# Nanobody mutations against a YCII-related domain-containing protein from Microbacterium sp.

Target sequence: MTTYLVLYRRPAAAPDPMADPDPQAMAEGKAAWGAWLRGAGDAVVDFGSPTFPVEPAEGPDRISGFTILQAGSRAELEWLLSTHPHRTEGSFEVHAFARPPGA

Starting nanobody (the binder), numbered sequentially along the chain: QVQLVESGGRLVQTGGSLRLSCAASGDTSRIHDVGWFRQAPGKEREFVAAIIMGTGKTYYADSVAGRFTISRDNAKNTVALQMNSLKPEDTAIYYCAARKYIGSPTLKVYWGQGTQVTVSS

Co-folded model of the target and the binder:
């Protein structure tokens, strides 16, 4: 069992969805994320949060949020991410937790 | 307790097609989704495709999208992988796996034994 930090990324020019919300799109998004969460079960260590850069993003995309997941293998992690609704809006940056030095 | 058995793996030529089957037996209740995975020699096991059993919604790895189709037959407790336009890089042992609720929110992953697919040049 390995724990992963998963960063959500999206195009830096993509509009902030909270700046001009469409109620139907927000309801559909909430439903899709809820369905994914139910399927993921205890693989979700921390559901995470949306984030915004404090400084303007440089380059083609930016971090838009995070989650912390656990999985028994990289293949199981790929299963979780491949069914994740964020796939249609952006990409994932994945980091495995390491053992801290001097532990 | 659920058991999964893959079948249908064999040798095929580049450009050919092959259909794999994953049969589930035992306690098949509360299966959330079924996935196909593959492992080539010297490589890590990778995700290929998944189907959500309740809705029929399907998902594919980019490397197989448009060539492979996952489907279900609930009457026979089977999930199939239709593989078209096969390439030598599709050569691998193919595994099916199921995520089953054993106590909400706890899911357990059950793996099949694998079936060998070989795509010749």
């Amino acid at each position: 069992m390995t724990t992963y930090l998963v960063l959500y990324r999206r195009p830096a020019a993509a509009p902030d969805p909270m700046a001009d919300p469409d109620p139907q799109a927000m309801a559909e998004g909430k439903a899709a994320w809820g369905a994914w969460l139910r399927g993921a079960g205890d693989a979700v260590v921390d559901f995470g949060s949306p984030t915004f850069p404090v400084e303007p993003a440089e380059g083609p995309d930016r971090i838009s949020g995070f989650t912390i997941l656990q999985a028994g293998s990289r293949a199981e992690l790929e299963w979780l991410l491949s069914t994740h609704p964020h796939r249609t809006e952006g990409s994932f940056e994945v980091h495995a937790f390491a053992r801290p030095p001097g532990a | 307790q659920v058991q999964l058995v893959e079948s249908g793996g064999r040798l095929v030529q580049t450009g050919g097609s092959l259909r794999l089957s994953c049969a589930a037996s035992g306690d098949t209740s509360r299966i959330h989704d079924v996935g196909w995975f593959r492992q080539a020699p010297g490589k890590e096991r990778e995700f290929v495709a998944a189907i959500i059993m309740g809705t029929g919604k399907t998902y594919y790895a980019d490397s197989v999208a448009g060539r492979f189709t996952i489907s279900r037959d609930n009457a026979k407790n089977t999930v199939a992988l239709q593989m078209n336009s096969l390439k030598p890089e599709d050569t691998a042992i193919y595994y099916c796996a199921a995520r089953k609720y054993i106590g909400s929110p706890t899911l357990k992953v059950y793996w099949g034994q694998g079936t060998q697919v070989t795509v010749s040049s």

All structures and effects on binding described here were computed rather than measured.

## R99→L

After R99→L in CDR3, the binder was predicted to bind far more loosely than the starting design. R99 had packed against W79, in a helix of the target, whereas the leucine mutant could not be placed reliably on the target. Leucine is shorter and uncharged, so arginine's reach or charge may have mattered. R99 was kept.

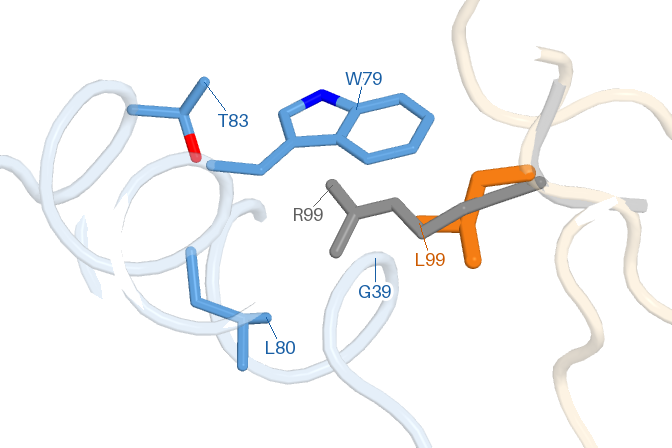
R99→L overlaid on the earlier pose near target G39, W79, L80 and T83, with the old side chain gray, the new one orange and target residues blue. These views use one predicted model apiece and draw its polar contacts as dashes; the description keeps to bonds found in a majority of the models.

## Y101→F

The CDR3 mutation Y101→F outperformed the starting design in predicted binding. Y101 had formed a hydrogen bond to the backbone of target R38, while F101 packed against target G39. Elsewhere, binder L107 gained packing on target G41, and binder Y60 a backbone hydrogen bond to target R87. Glycines leave the backbone exposed, and a ring without a hydroxyl may have settled more easily onto this surface. The mutant became the best design so far.

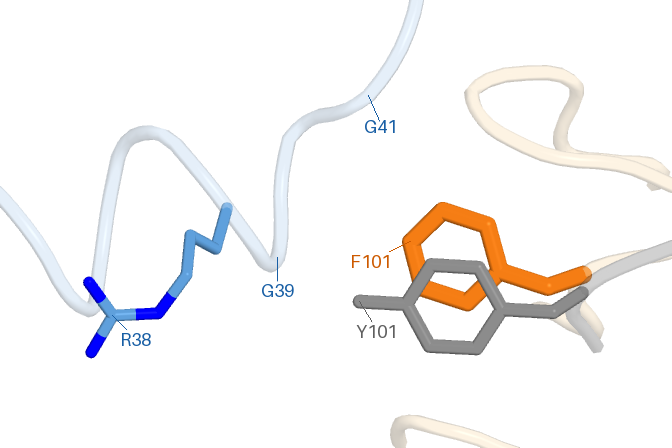
Y101→F with target R38, G39 and G41.

## P105→N

The sequence containing P105→N was predicted to bind about as tightly as the best design so far. Like proline, asparagine at this CDR3 position packed on target G41 and made a backbone-to-backbone hydrogen bond with target D42, although binder R99 and L107 lost their packing on target L80 and G41, respectively. A bond between backbones needs no particular side chain, which probably explains the tolerance. P105 was retained.

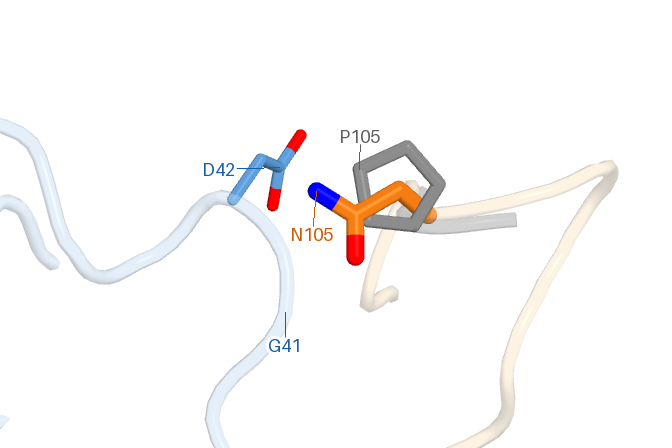
P105→N with target G41 and D42.

## L107→V

L107→V, also in CDR3, improved predicted affinity for the target. L107 had packed on target A40 and G41, where a helix gives way to a loop. V107 instead used its backbone to form a hydrogen bond with target D42. Binder R99 gained a hydrogen bond to the backbone of target G39 and left target L80, and the bond from binder Y60 to target R87 disappeared. The smaller, β-branched valine may have let CDR3 sit more snugly along the target. This mutant, carrying F101 and V107, became the best design so far.

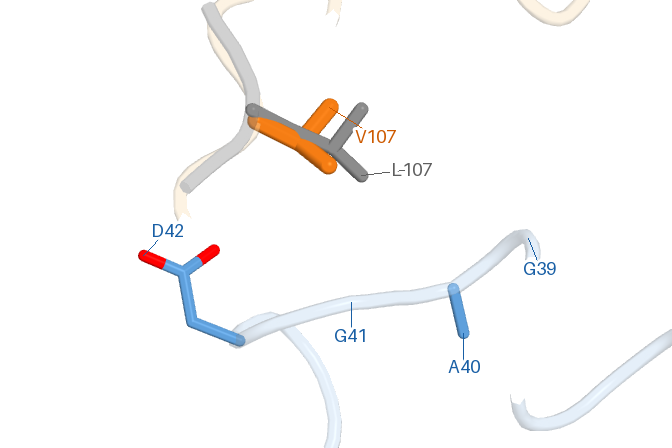
L107→V with target G39, A40, G41 and D42.

## V107→H

Given V107→H, the binder was expected to bind the target worse. H107 formed a hydrogen bond to the backbone of target A40 and packed on target A43, but no longer made valine's backbone bond to target D42. Binder R99 traded its bond to target G39 for packing on L80, and the bond from binder Y60 to target R87 returned. These shifts largely reversed those seen with valine, suggesting that a compact side chain suited this site better than histidine or leucine. V107 stayed.

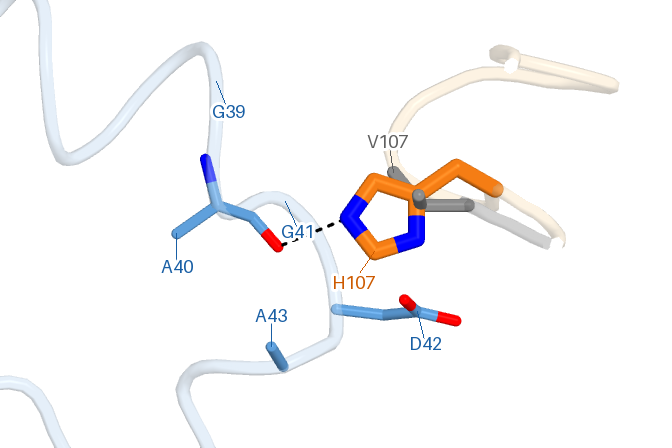
V107→H with target G39, A40, G41, D42 and A43.

## R99→K

After R99→K, predicted binding was much as before. Lysine preserved the packing on target W79 but lacked arginine's hydrogen bond to the backbone of target G39, and binder A50 gained contact with that same tryptophan. The bond to G39 therefore appeared dispensable. Unlike leucine, both lysine and arginine offer a long chain with a positive tip, which can interact favorably with an aromatic ring. The mutation was not carried forward.

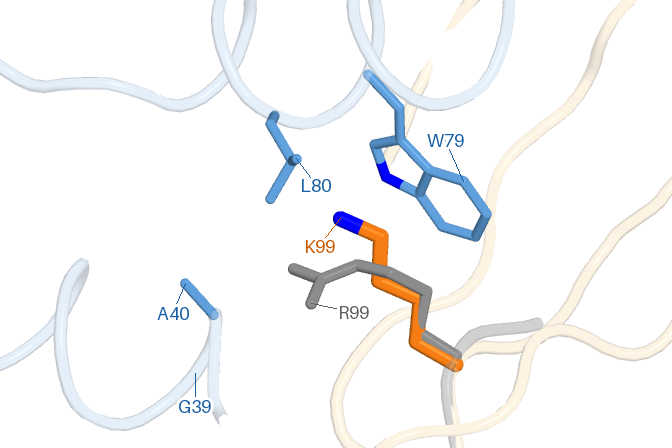
R99→K with target G39, A40, W79 and L80.

## A97→W

The A97→W mutant fell far short of the best design so far in predicted binding. A97, at the base of CDR3, had packed on target W79. Tryptophan still contacted that residue, but the binder adopted a different pose. The alanine methyl probably left room for the target's ring, room that a second indole would have taken up. A97 was kept.

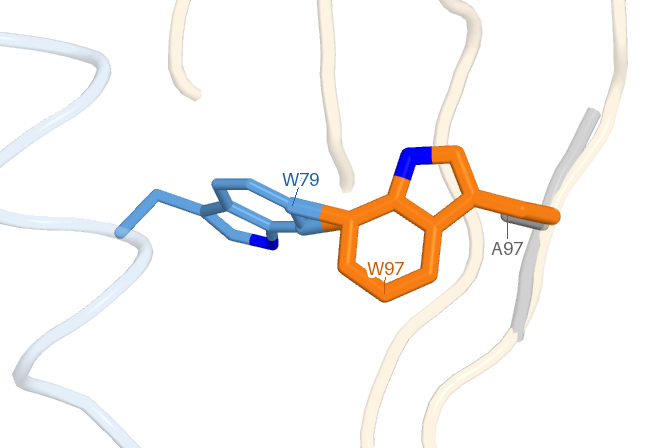
A97→W with target W79, the earlier binder overlaid on the mutant's pose.

## V109→R

The sequence containing V109→R in CDR3 was predicted to bind much more loosely. V109 had packed against target E76, and arginine kept that contact while adding a salt bridge. However, binder F101 and P105 both left target G41, and P105 lost its backbone bond to target D42. New contacts from binder Y59, Y60 and F101 to target S82, R87 and R38, respectively, evidently did not compensate. Accommodating the long side chain may have pulled CDR3 off the target loop, costing more than the charge pair returned. V109 was retained.

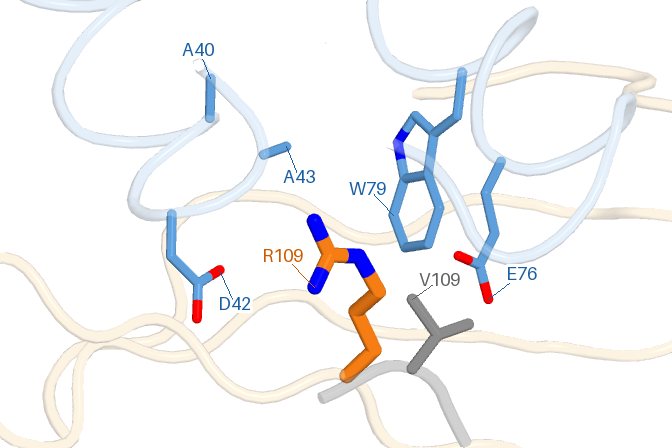
V109→R with target A40, D42, A43, E76 and W79.

## T106→K

T106→K left predicted affinity essentially as it was. Both threonine and lysine at this CDR3 position only grazed target D42, so the added positive charge produced no salt bridge. The bond from binder Y60 to target R87 reappeared without evident benefit. The side chain probably lay too near the edge of the interface to matter, and T106 was kept.

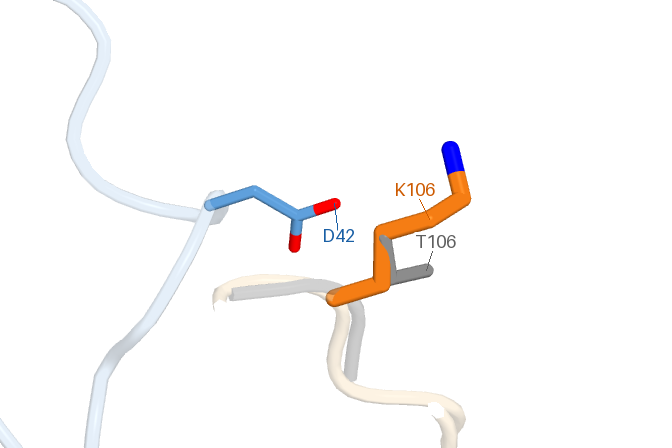
T106→K with target D42.

## D33→W

With D33→W in CDR1, the binder was expected to bind far worse. D33 had both packed against target W79 and formed a hydrogen bond with it, plausibly accepting from the indole NH. No dependable pose emerged for the mutant. Tryptophan cannot replace a carboxylate as an acceptor, and its bulk may also have crowded the target's ring. The mutation was discarded.

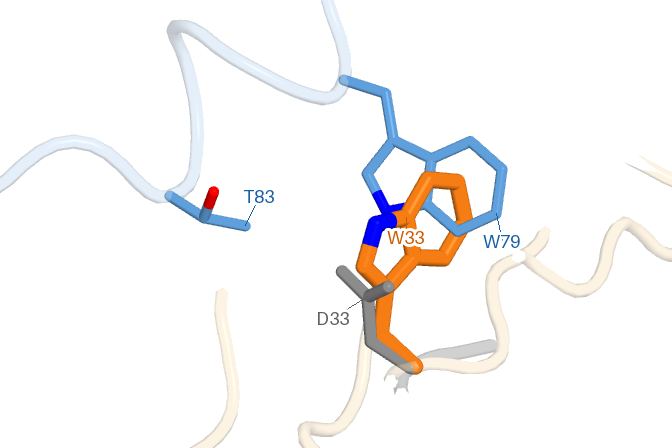
D33→W overlaid on the earlier pose, with target W79 and T83.

## G35→H

After G35→H, predicted binding was much weaker. G35, in CDR1, had made only marginal contact with target W79, and the histidine mutant had no well-defined position on the target. Glycine's contribution may have been the space it left free, which an imidazole ring would fill. G35 stayed.

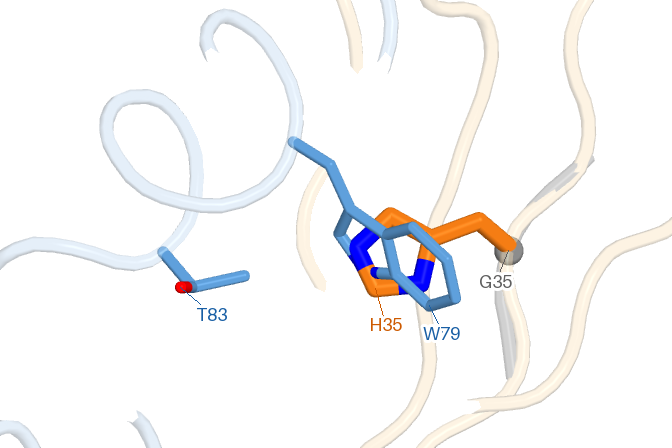
G35→H overlaid on the earlier pose, with target W79 and T83.

## A50→F

The CDR2 mutation A50→F greatly underperformed the best design so far in predicted binding. A50 had lightly brushed target W79 and T83. Phenylalanine packed on target E78, W79 and S82, but did so in a changed pose. As at binder positions 35 and 97, enlarging a small residue beside the target tryptophan seemed to obstruct the original fit. A50 was retained.

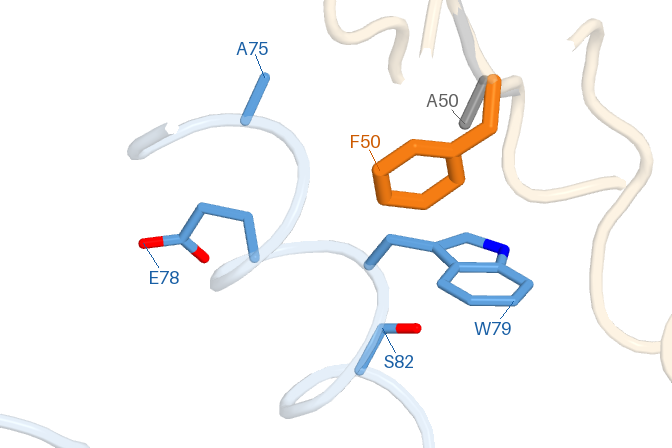
A50→F with target A75, E78, W79 and S82, the earlier binder overlaid on the mutant's pose.

## H32→L

The sequence containing H32→L in CDR1 was predicted to bind far less tightly. Both residues packed on target G39, so the local contact did not explain the result. Elsewhere, binder F101 lost its packing on target G39 and G41, and framework residue F47 lost its backbone hydrogen bond to target E78, while binder Y59 gained contact with target S82. The flat histidine ring may have helped hold F101 and its surroundings in place. H32 was kept.

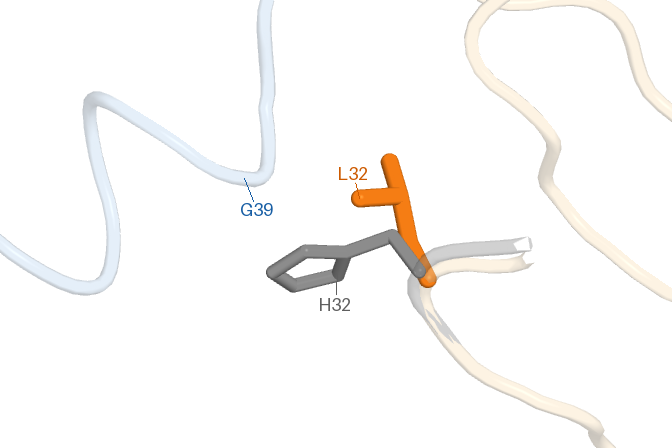
H32→L with target G39.

## R99→L with F101 and V107 present

R99→L sharply weakened predicted affinity in this background too. Here arginine had packed on target W79 and bonded to the backbone of target G39, and the leucine mutant again lacked a reliable pose. Since lysine had been tolerated without the G39 bond, the likelier cause was the loss of length or positive charge. R99 remained.

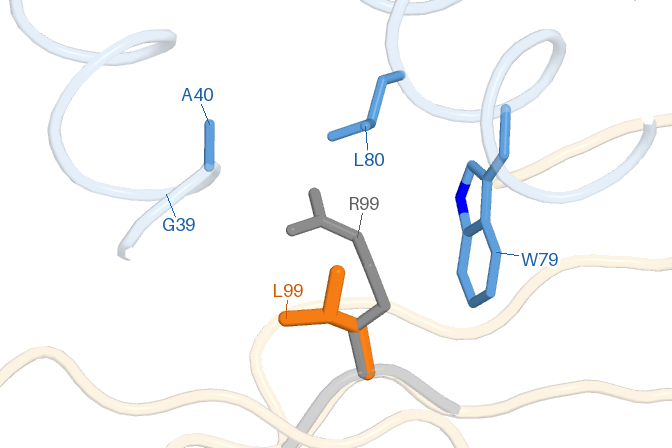
R99→L overlaid on the earlier pose, with target G39, A40, W79 and L80.

## D33→E

Given D33→E, the binder was expected to bind much as it had before. Glutamate reproduced both the hydrogen bond and the packing that aspartate had made with target W79. Together with the tryptophan mutant, this suggested that the site favored a carboxylate and could absorb an extra methylene. With no gain, D33 was retained.

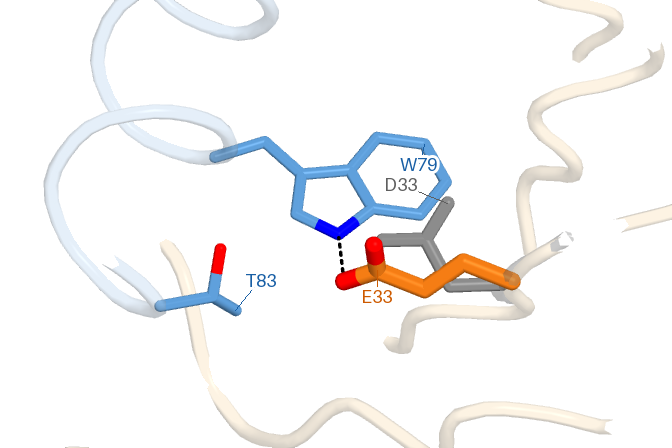
D33→E with target W79 and T83.

## F101→Y

After the reversion F101→Y, the binder was predicted to bind far more loosely. F101 had packed on target G39 and G41, whereas tyrosine made only glancing contact with target R38. Hydrogen bonds from binder R99, V107 and W111 to target G39, D42 and E76, respectively, were also lost. The residues differ only by a hydroxyl, which apparently kept the ring off the glycines and unsettled the rest of CDR3. F101 stayed.

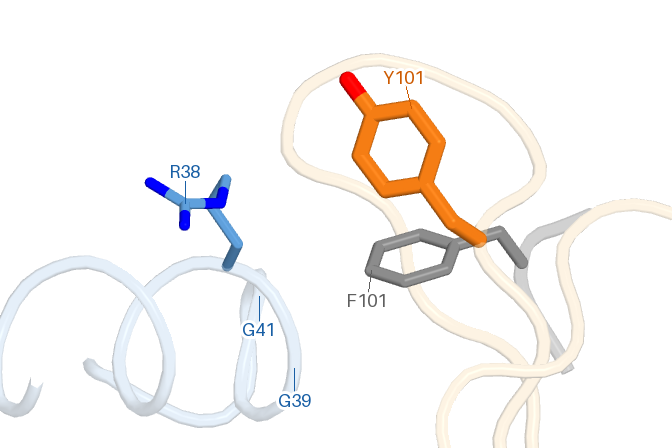
F101→Y with target R38, G39 and G41.

## P105→L

The P105→L mutant roughly matched the best design so far in predicted binding. Leucine gave up proline's packing on target G41 and D42 but preserved the backbone-to-backbone hydrogen bond with D42. Proline, asparagine and leucine all made this bond, suggesting that the position contributed mainly through its main chain. P105 was kept.

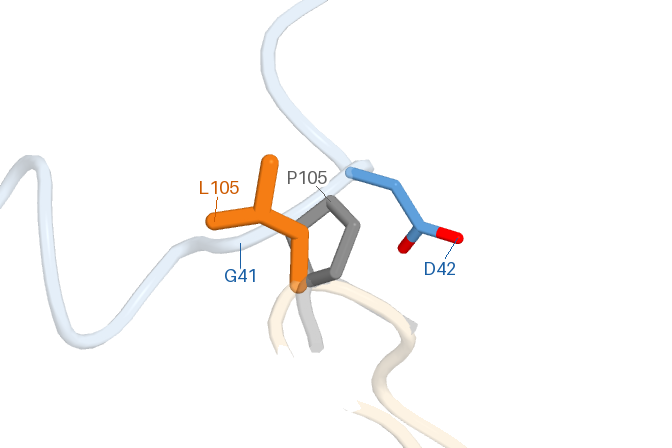
P105→L with target G41 and D42.

## Y59→F

The sequence containing Y59→F in CDR2 was predicted to bind with about the same tightness. Phenylalanine kept tyrosine's packing on target T83 and also reached target R87. The hydroxyl had made no hydrogen bond to the target, which may explain why its removal mattered little. The mutation was not carried forward.

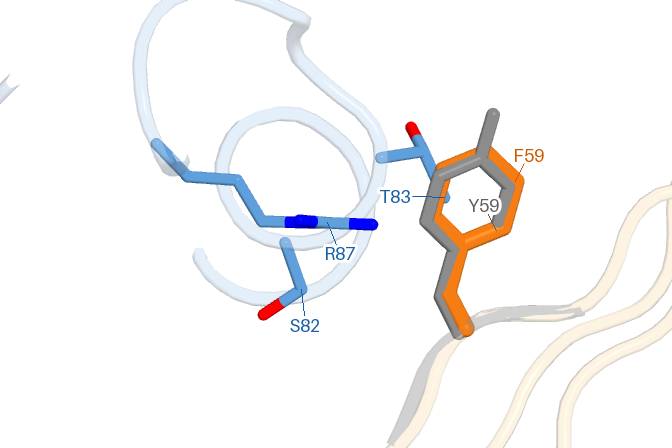
Y59→F with target S82, T83 and R87.

## Final design and the target's preferences

The best design overall carried Y101→F and L107→V. It was predicted to bind far better than the starting nanobody, with a confidently modelled interface.

Final sequence: QVQLVESGGRLVQTGGSLRLSCAASGDTSRIHDVGWFRQAPGKEREFVAAIIMGTGKTYYADSVAGRFTISRDNAKNTVALQMNSLKPEDTAIYYCAARKFIGSPTVKVYWGQGTQVTVSS

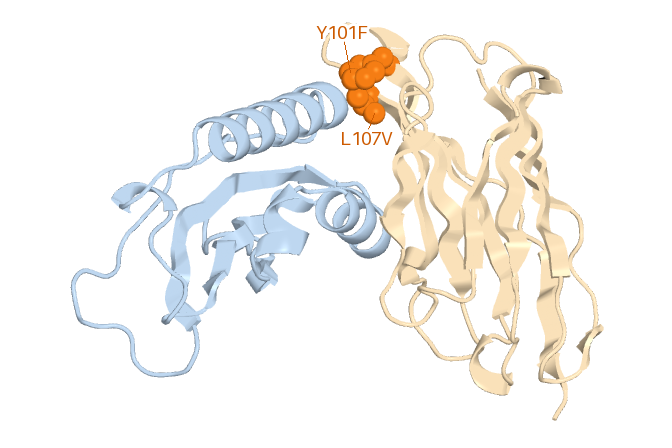
The whole final complex, with the target pale blue, the binder pale orange and the side chains of Y101→F and L107→V as orange spheres.

The modelled interface centered on target W79. Around it, the predictions favored an acidic hydrogen-bond acceptor at binder position 33 (D or E), a long cationic side chain at 99 (R or K), and the small binder residues G35, A50 and A97. Framework residues F37, R45, F47 and W111 were never varied but also met this helix, contacting target A75, E76, E78, W79 and S82 between them.

Along target G39 to D42, the predictions favored phenylalanine at binder position 101, compact valine at 107 and histidine at 32, with binder residues 105 and 107 bonding to target D42 through their backbones. Valine was preferred to arginine at binder position 109, beside target E76. Binder positions 59, 105 and 106 tolerated the replacements tried.

The predictions argued against bulky rings at binder positions 33, 35, 50 and 97, leucine at 32 or 99, a hydroxyl on the ring at 101, and larger side chains at 107. Added contacts, even a salt bridge, were not favored when they came at the expense of the fit around target W79 or along the target's G41–D42 loop.